The target is a glyoxalase from Flavobacteriia, possibly a single domain of the full protein. Its site is mostly helical, a hydrophobic patch bordered by polar and charged side chains. The binder is a helical miniprotein of 85 residues. Every structure and binding outcome here is computed, and nothing has been measured.

Target sequence: MNKKERPILSDLVNEGTSELEKFQNEIIRPVIKMQHDLLIASFKQYLQKRKIDFSVLSDQKKRSRISSIFKTDNNYKNMTLGFIVGHFSTDEFTFYTANVSEVNKRILQIITQRIKDSITELL

Starting binder sequence: MSEEVREGLKRIRAVIEEKLRNLEGADKIKSVAELIMAVLDELPEEGGEEYVFAIGTTIQAELNAGRSLEEILKAVKKVVEKALA

This is the structural model for those sequences.
């Protein structure tokens, strides 16, 4: 057996991941940052309307509740997704429609973490 | 559209109309957050998804354009009325 090294096709291995990561970092994260005040105001109103008093919860329970809301409340998830997707250009929306499941997952994960990092603004 | 969705949209329209009658002294972001909650309360999870999403995109577009609370409410009302037509 000869010891020829096999060519590595690194571009093919990473191309799909690179496109989604690029969209996340160049589009999703900046748009979410622009929506910070709306995201915080809507979440504060959500807590009030659902009678959830964050001030009596431990830090761990606050974080768990935030995750639970974005995991289980489909209407709130859909409203929140609308806030972000509504900022997309035509080309960005075309990418979105081709990658709905993965883009939605990234949007919701980033928003969830942003609200967790902003708990002092919710009090 | 289902009857539940149609009735939910009518109730959302009524909330918007009440807010339009009570603009004086209203805080824009708080009033928008209250409208968001009314939408979430009135639309069923099944069959309401597209309207929830459409209202969210409309609110964002209006806020990004620097629109007043009155303009935001009117824009969301148009979305609701188009759905009911």
């Amino acid at each position: 057996m000869n010891k020829k090294e096999r060519p590595i096709l690194s571009d093919l291995v990473n191309e799909g991941t690179s496109e989604l990561e690029k969209f996340q970092n160049e589009i999703i994260r900046p748009v979410i940052k622009m929506q910070h005040d709306l995201l915080i105001a809507s979440f504060k109103q959500y807590l009030q309307k659902r009678k959830i008093d964050f001030s009596v919860l431990s830090d761990q329970k606050k974080r768990s509740r935030i995750s639970s809301i974005f995991k289980t409340d489909n209407n709130y998830k859909n409203m929140t997704l609308g806030f972000i997707v509504g900022h997309f250009s035509t080309d960005e929306f075309t990418f979105y429609t081709a990658n709905v499941s993965e883009v939605n997952k990234r949007i919701l994960q980033i928003i969830t973490q942003r609200i967790k990092d902003s708990i002092t603004e919710l009090l | 559209m289902s009857e539940e969705v149609r009735e939910g949209l009518k109730r959302i329209r009524a909330v918007i109309e009440e807010k339009l009658r009570n603009l004086e002294g209203a805080d824009k972001i708080k009033s928008v957050a209250e409208l968001i909650m009314a939408v979430l309360d009135e639309l069923p999870e099944e069959g309401g998804e597209e309207y929830v999403f459409a209202i969210g995109t409309t609110i964002q577009a209006e806020l990004n354009a620097g629109r007043s609370l009155e303009e935001i409410l009117k824009a969301v009302k148009k979305v609701v009325e188009k759905a009911l037509a």

In the starting model, binder helix 2 lays I36, V39 and L40 around target M79, while binder D41 forms salt bridges with target K49 and R50. Helix 3 runs along the target from N75 to H87, using V52, F53, T57, Q60 and N64. Mutations always refer to the binder, and each mutant is built on and compared with the incumbent, the best design so far.

The first mutant, E34L with Q60T, is predicted to bind more weakly than the start. On helix 2, L34 rests against target Q45, which the glutamate only grazes. On helix 3, Q60 lies against target Q35, F83 and H87, and threonine in its place hydrogen-bonds to Q35 and the F83 backbone. These apparent gains do not explain the result, and neither mutation is kept.

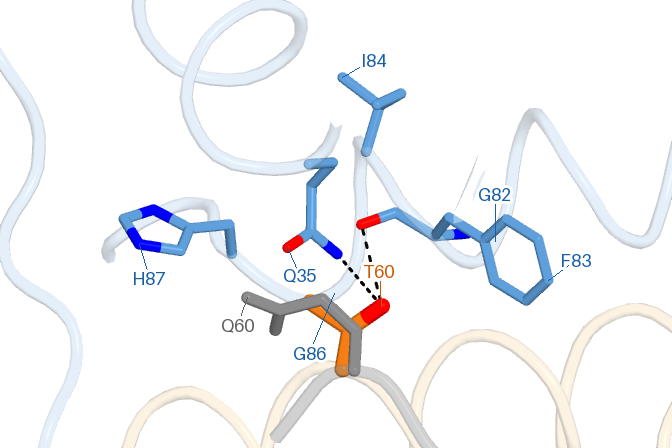
Q60T beside target Q35, F83 and H87, with the old side chain gray, the new one orange and target residues blue. Dashes in these pictures mark polar contacts in a single prediction; the description keeps to bonds found in a majority of the models.

G56A, in helix 3, comes out behind in the prediction. The glycine only skims target M79, G82 and F83, whereas the added methyl presses against them, and binder L63 loses target L38. The helices probably approach so closely here that even a methyl shifts the binder.

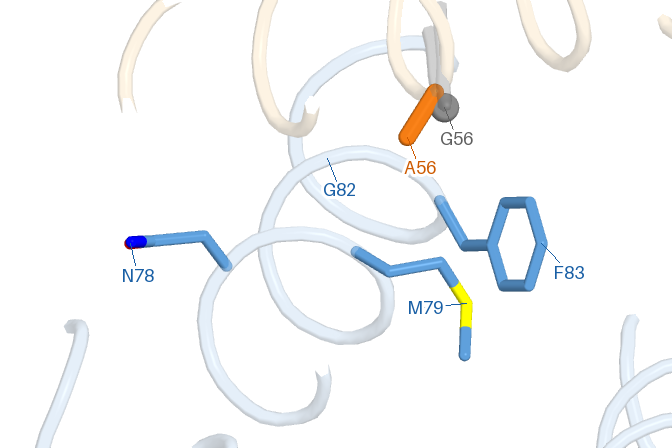
G56A opposite target M79, G82 and F83.

Together, I36L and Q60Y are predicted to destabilize the complex severely. In the incumbent, I36 sits on target M79 and F83, and Q60 also meets F83. The mutant has no reliable bound arrangement, so its contacts cannot be read. Altered branching or an added ring might crowd this patch, but the two effects cannot be separated.

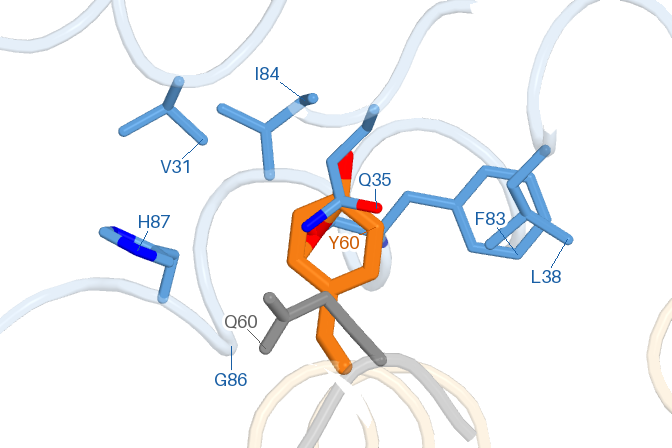
Q60Y near target Q35, F83 and H87.

The mutant carrying P44S and E49D is predicted to bind far worse. Binder P44, in the loop before helix 3, only brushes target N75, and binder E49 does the same to target N78. Such light contacts do not explain why the model can no longer place the binder with confidence. Losing proline's rigidity, or introducing aspartate into a helix, may disturb the binder's own shape.

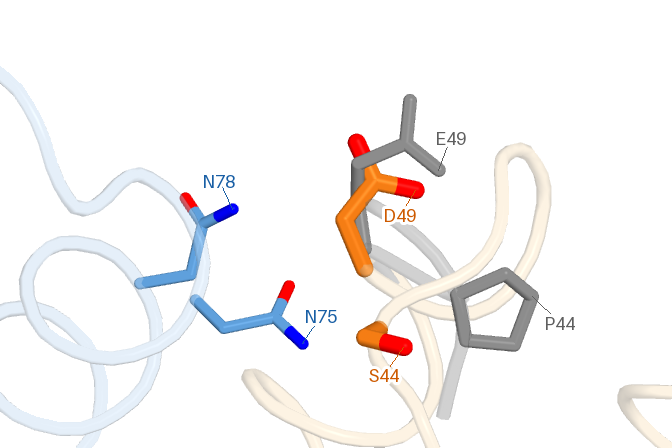
P44S and E49D with target N75 and N78.

Pairing L40G with P44N is predicted to weaken binding sharply. L40 normally nestles among target N75, Y76 and M79, and no dependable bound structure emerges for the mutant. Glycine removes that hydrophobic side chain and tends to loosen a helix, a plausible cause, although the loop also loses its proline.

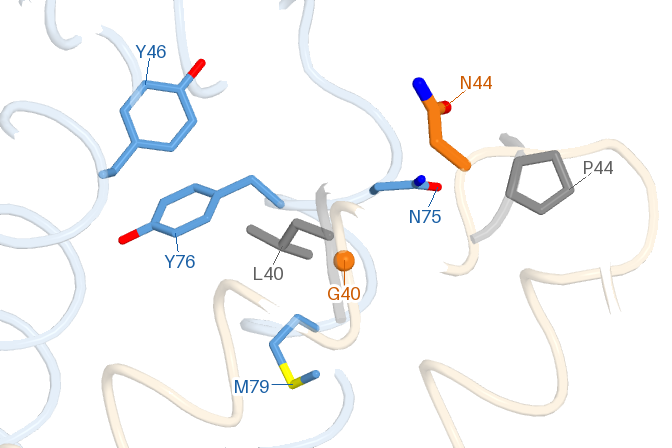
L40G and P44N near target N75, Y76 and M79.

With G56W and T57L, the design comes out far behind in the prediction. G56 and T57 face the target stretch containing G82 and G86, where the absence of side chains lets helices lie close. The mutant's placement is uncertain. Given the G56A result, tryptophan is probably too large, though leucine may contribute.

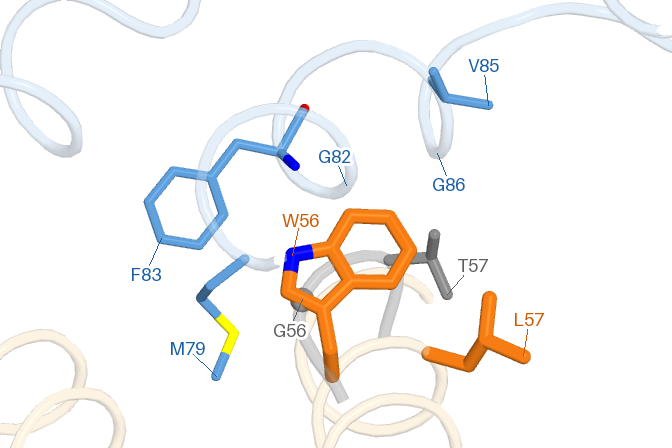
G56W and T57L facing target G82, F83 and G86.

T57V with A85S is predicted to bind more tightly. V57 covers target G82 and G86 just as threonine does, while binder position 85, at the chain's end, has no lasting target contact in either form. Valine keeps threonine's branched shape but replaces its hydroxyl with a methyl, which may be easier to bury. That is the likelier source of the gain, though it is not isolated. Both mutations enter the incumbent.

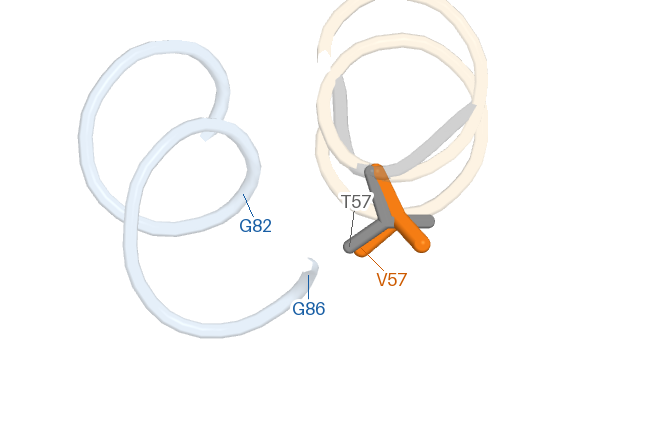
T57V against target G82 and G86.

On this background, Q60R is predicted to bind much more weakly. The glutamine touches target F83 and H87. Arginine keeps those contacts, reaches G86 and hydrogen-bonds to Q35, so contacts alone do not account for the loss. Confining a long, charged side chain here may cost more than the new interactions return.

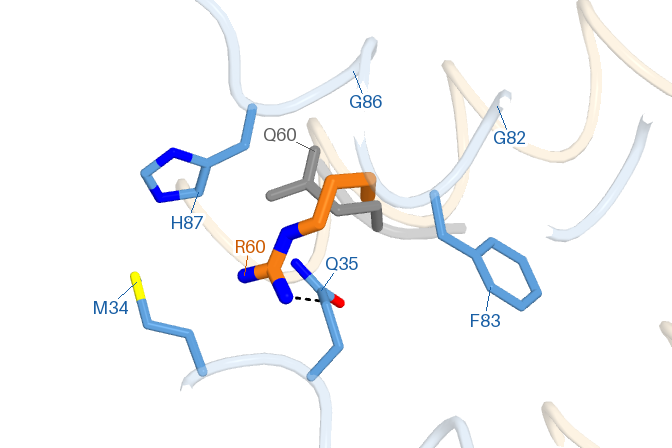
Q60R among target Q35, F83, G86 and H87.

I29L and G56H are predicted to destabilize the complex greatly. I29, on helix 2, has only glancing contact with target D37 and A41, while G56 lies opposite target M79, G82 and F83. No trustworthy model of the mutant complex results. Crowding at position 56 would fit the alanine and tryptophan results, although I29L is not tested alone.

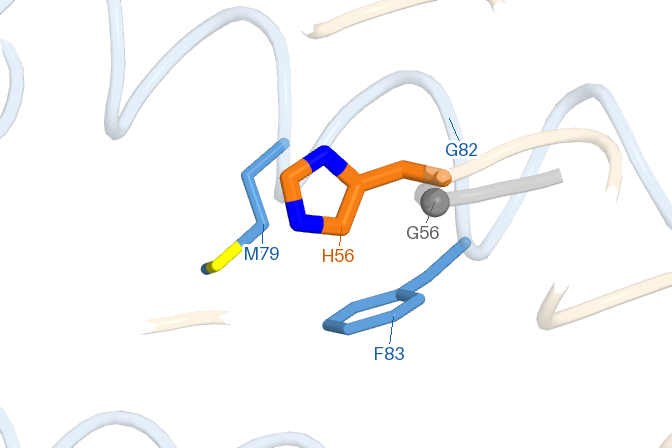
G56H beside target M79, G82 and F83.

Combining I36Y with A65V gives a mutant predicted to bind far worse. Y36 retains the isoleucine's contacts with target M79 and F83 and adds L38, and V65 on helix 3 just reaches target K3. However, binder V39 and L40 both lose target M79, and binder V52 loses target N75. The larger ring may prop the surfaces apart at its neighbours' expense.

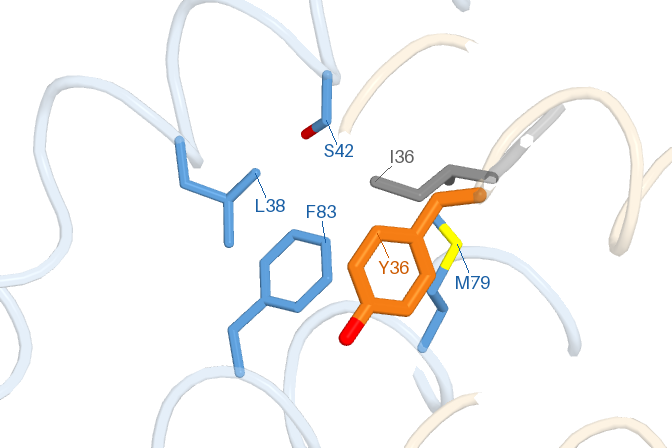
I36Y with target L38, S42, M79 and F83.

A33E, on helix 2, is predicted to strengthen binding substantially. Glutamate lies against target A41 and Q45, as alanine does, with no new salt bridge. The differences appear elsewhere: binder E49 gains a hydrogen bond to target N74, and the backbone hydrogen bond to target N75 passes from binder L43 to P44. The longer side chain may seat the binder differently, but its own contacts do not explain so large a gain. A33E joins the incumbent.

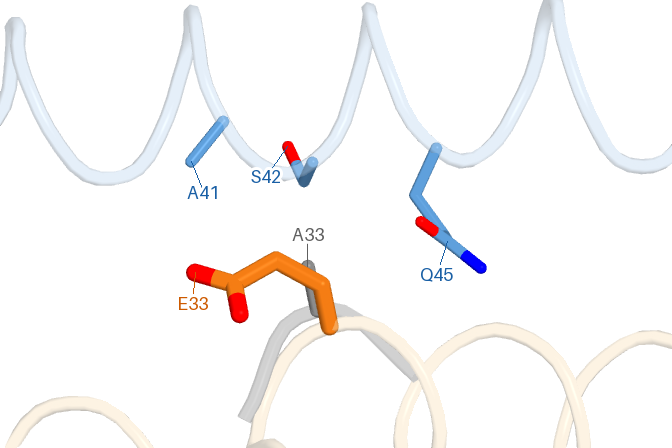
A33E next to target A41, S42 and Q45.

I55W with L63M, both in helix 3, leaves predicted binding about unchanged. Tryptophan extends the isoleucine's contact with target M79 to F83, while methionine gives up the leucine's hold on target L38. Contacts along helix 2 also rearrange. Gains and losses may cancel, and the incumbent stays.

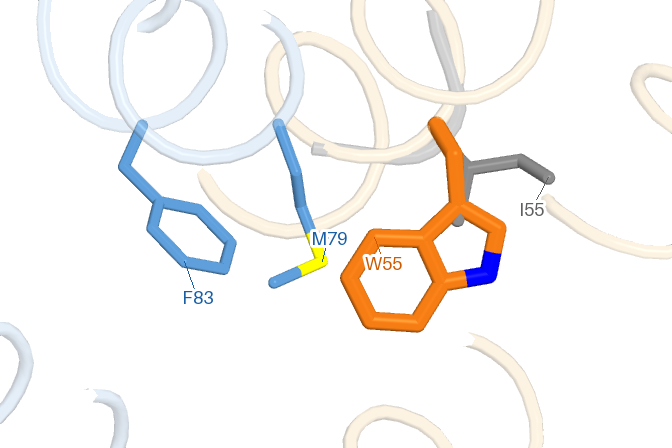
I55W near target M79 and F83.

The L40T and V52R mutant comes out far behind in the prediction. In the incumbent, L40 and V52 converge from their two helices on target N75 and M79. The mutant cannot be positioned reliably. A short polar residue and a long charged one probably make a poor cover for the methionine, and either could be responsible.

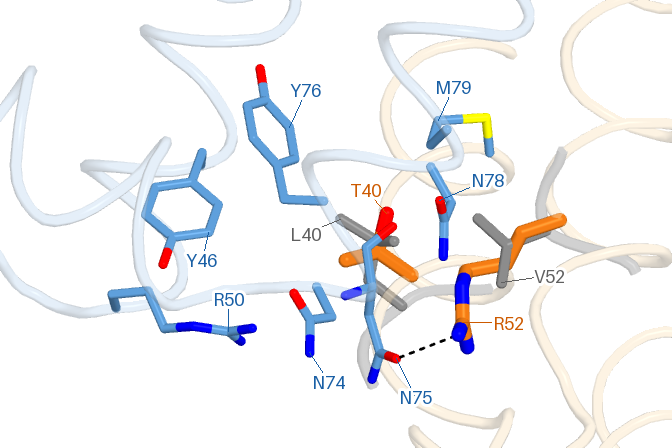
L40T and V52R around target N75, Y76, N78 and M79.

E33N with D41E is predicted to weaken binding markedly. N33 only skims target A41 and Q45, where glutamate sits firmly. Farther along helix 2, E41 loses the aspartate's salt bridge to target R50, so keeping a charge does not guarantee keeping its partner. Binder E49 also loses its hydrogen bond to target N74. Both mutations could contribute.

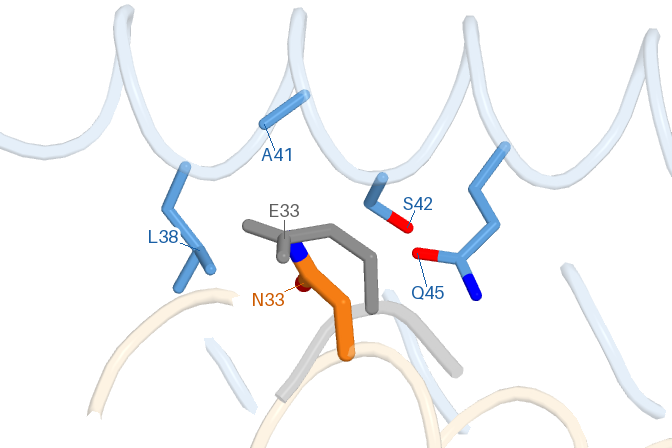
E33N beside target L38, A41, S42 and Q45.

With I29D and F53K, the binder is predicted to bind much worse. In the incumbent, I29 on helix 2 has no persistent target contact, while F53 on helix 3 spreads its ring over target L81, G82 and V85. The mutant's bound position is too uncertain to show new contacts. Putting a charged lysine over that nonpolar patch is the likelier cause, although aspartate at 29 could also unsettle the binder's own helix.

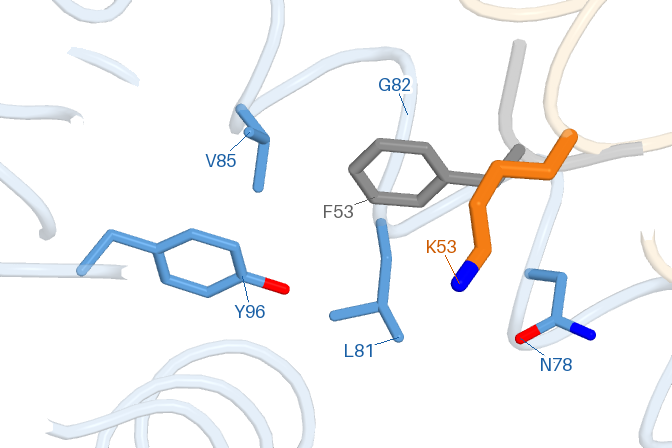
F53K opposite target L81, G82 and V85.

E49L, near the start of helix 3, is predicted to destabilize the complex. Leucine contacts target N74, N75 and N78 but cannot make the glutamate's hydrogen bond to N74. The loop's contacts shift too, bringing binder E45 near the similarly charged target D73. This asparagine-rich edge may suit a polar side chain better.

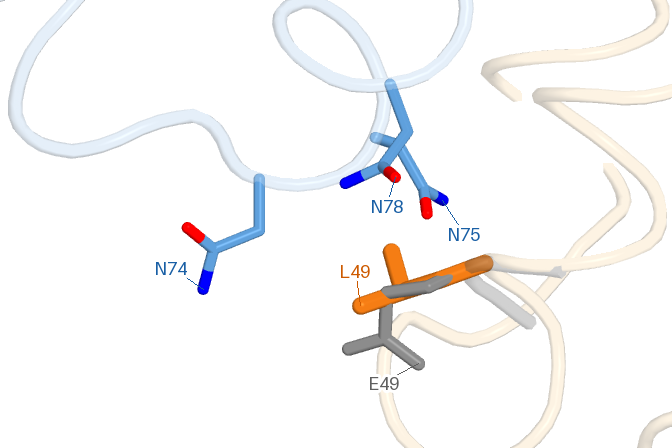
E49L alongside target N74, N75 and N78.

E33L together with Q60A is predicted to bind better. Leucine keeps target A41 and Q45 and adds S42. Alanine gives up the glutamine's hydrogen bonds to target Q35 and the G86 backbone but still touches F83, and binder N64 gains a hydrogen bond to target H87. Broader nonpolar packing at 33, less crowding at 60, or both may outweigh the losses, which include the bond from binder E49 to target N74. Both mutations are carried forward.

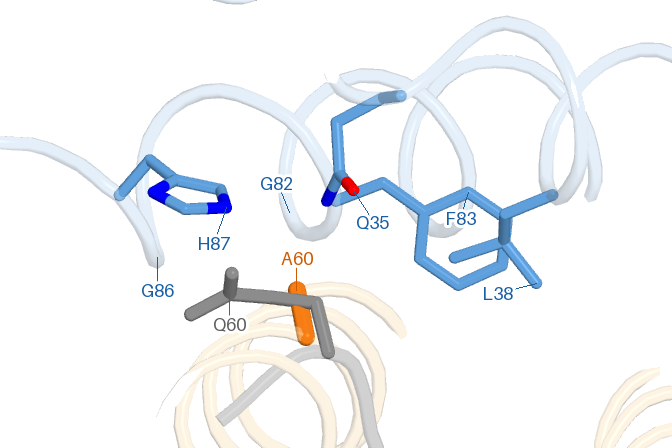
Q60A near target Q35, F83, G86 and H87.

The mutant with L33V and P44Y is predicted to bind more weakly. The shorter valine holds target A41 and Q45 but loses S42, and tyrosine, like proline, hardly reaches target N75. The hydrogen bond from binder N64 to target H87 disappears. Reduced reach at 33 and a looser loop are both plausible causes.

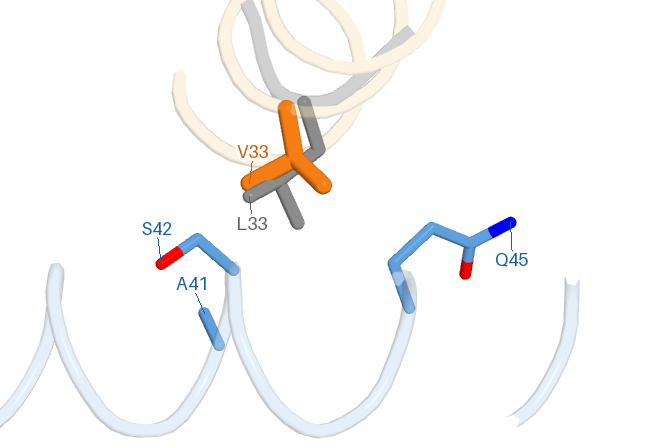
L33V against target A41, S42 and Q45.

L43Q with E49T comes out about level in the prediction. Loop position 43 hydrogen-bonds to target N75 through its backbone before and after, which may explain its tolerance. T49 settles against target N74 and N78, where glutamate only grazes N78, without a net benefit for the pair. Neither mutation is kept.

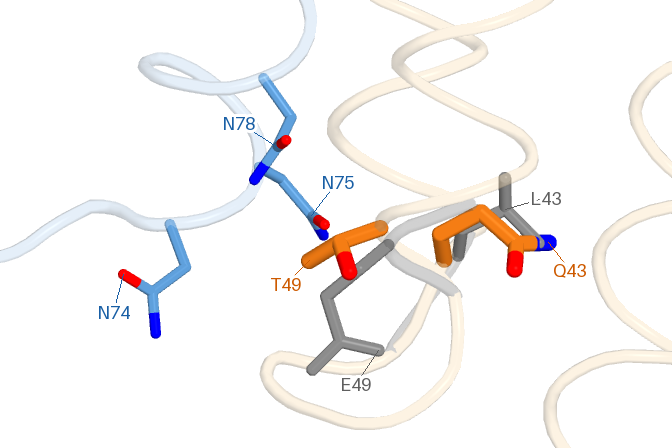
L43Q and E49T with target N74, N75 and N78.

The best design overall carries A33L, T57V, Q60A and A85S relative to the start. It is predicted to bind far more tightly than the starting binder, and its interface is modelled with confidence.

Final binder sequence: MSEEVREGLKRIRAVIEEKLRNLEGADKIKSVLELIMAVLDELPEEGGEEYVFAIGVTIAAELNAGRSLEEILKAVKKVVEKALS

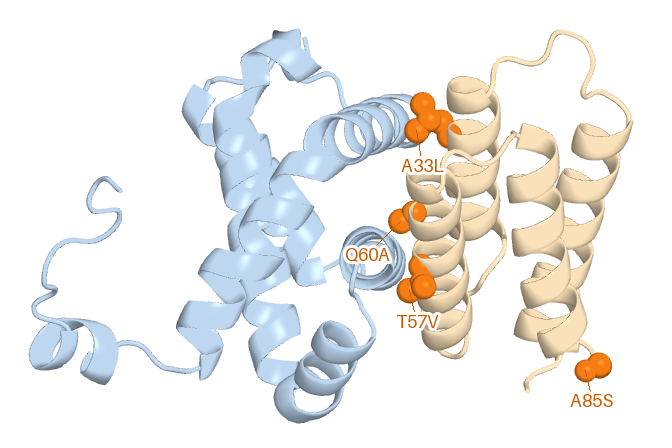
The final complex, with the target pale blue, the binder pale orange and side chains that differ from the start as orange spheres.

The predictions favor a binder that covers target M79 and F83 with moderately sized hydrophobic side chains, supplied here by I36, V39, L40 and V52. Binder M37 extends the interface to target Y46, F53 lies over target L81, G82 and V85, and L63 meets target L38. Opposite target G82 and G86, the preference is for close approach, with glycine at binder position 56 and a compact nonpolar residue such as valine at 57. At position 33, glutamate is strongly favored over alanine, and leucine does better still when paired with a small alanine at 60.

Polar contacts line the edges: binder D41 pairs with target K49 or R50, the loop backbone bonds to target N75, and binder N64 bonds to target H87. Binder P44 seems worth keeping, although it is only ever replaced alongside another mutation.

The predictions disfavor added bulk at binder position 56, arginine at 60 and leucine at 49. On the less direct evidence of paired mutations, they also disfavor tyrosine at 36 and the loss of hydrophobic side chains at 40, 52 or 53. Extra contacts at one position often bring no predicted gain, and what the models appear to favor most is a close fit along both binder helices.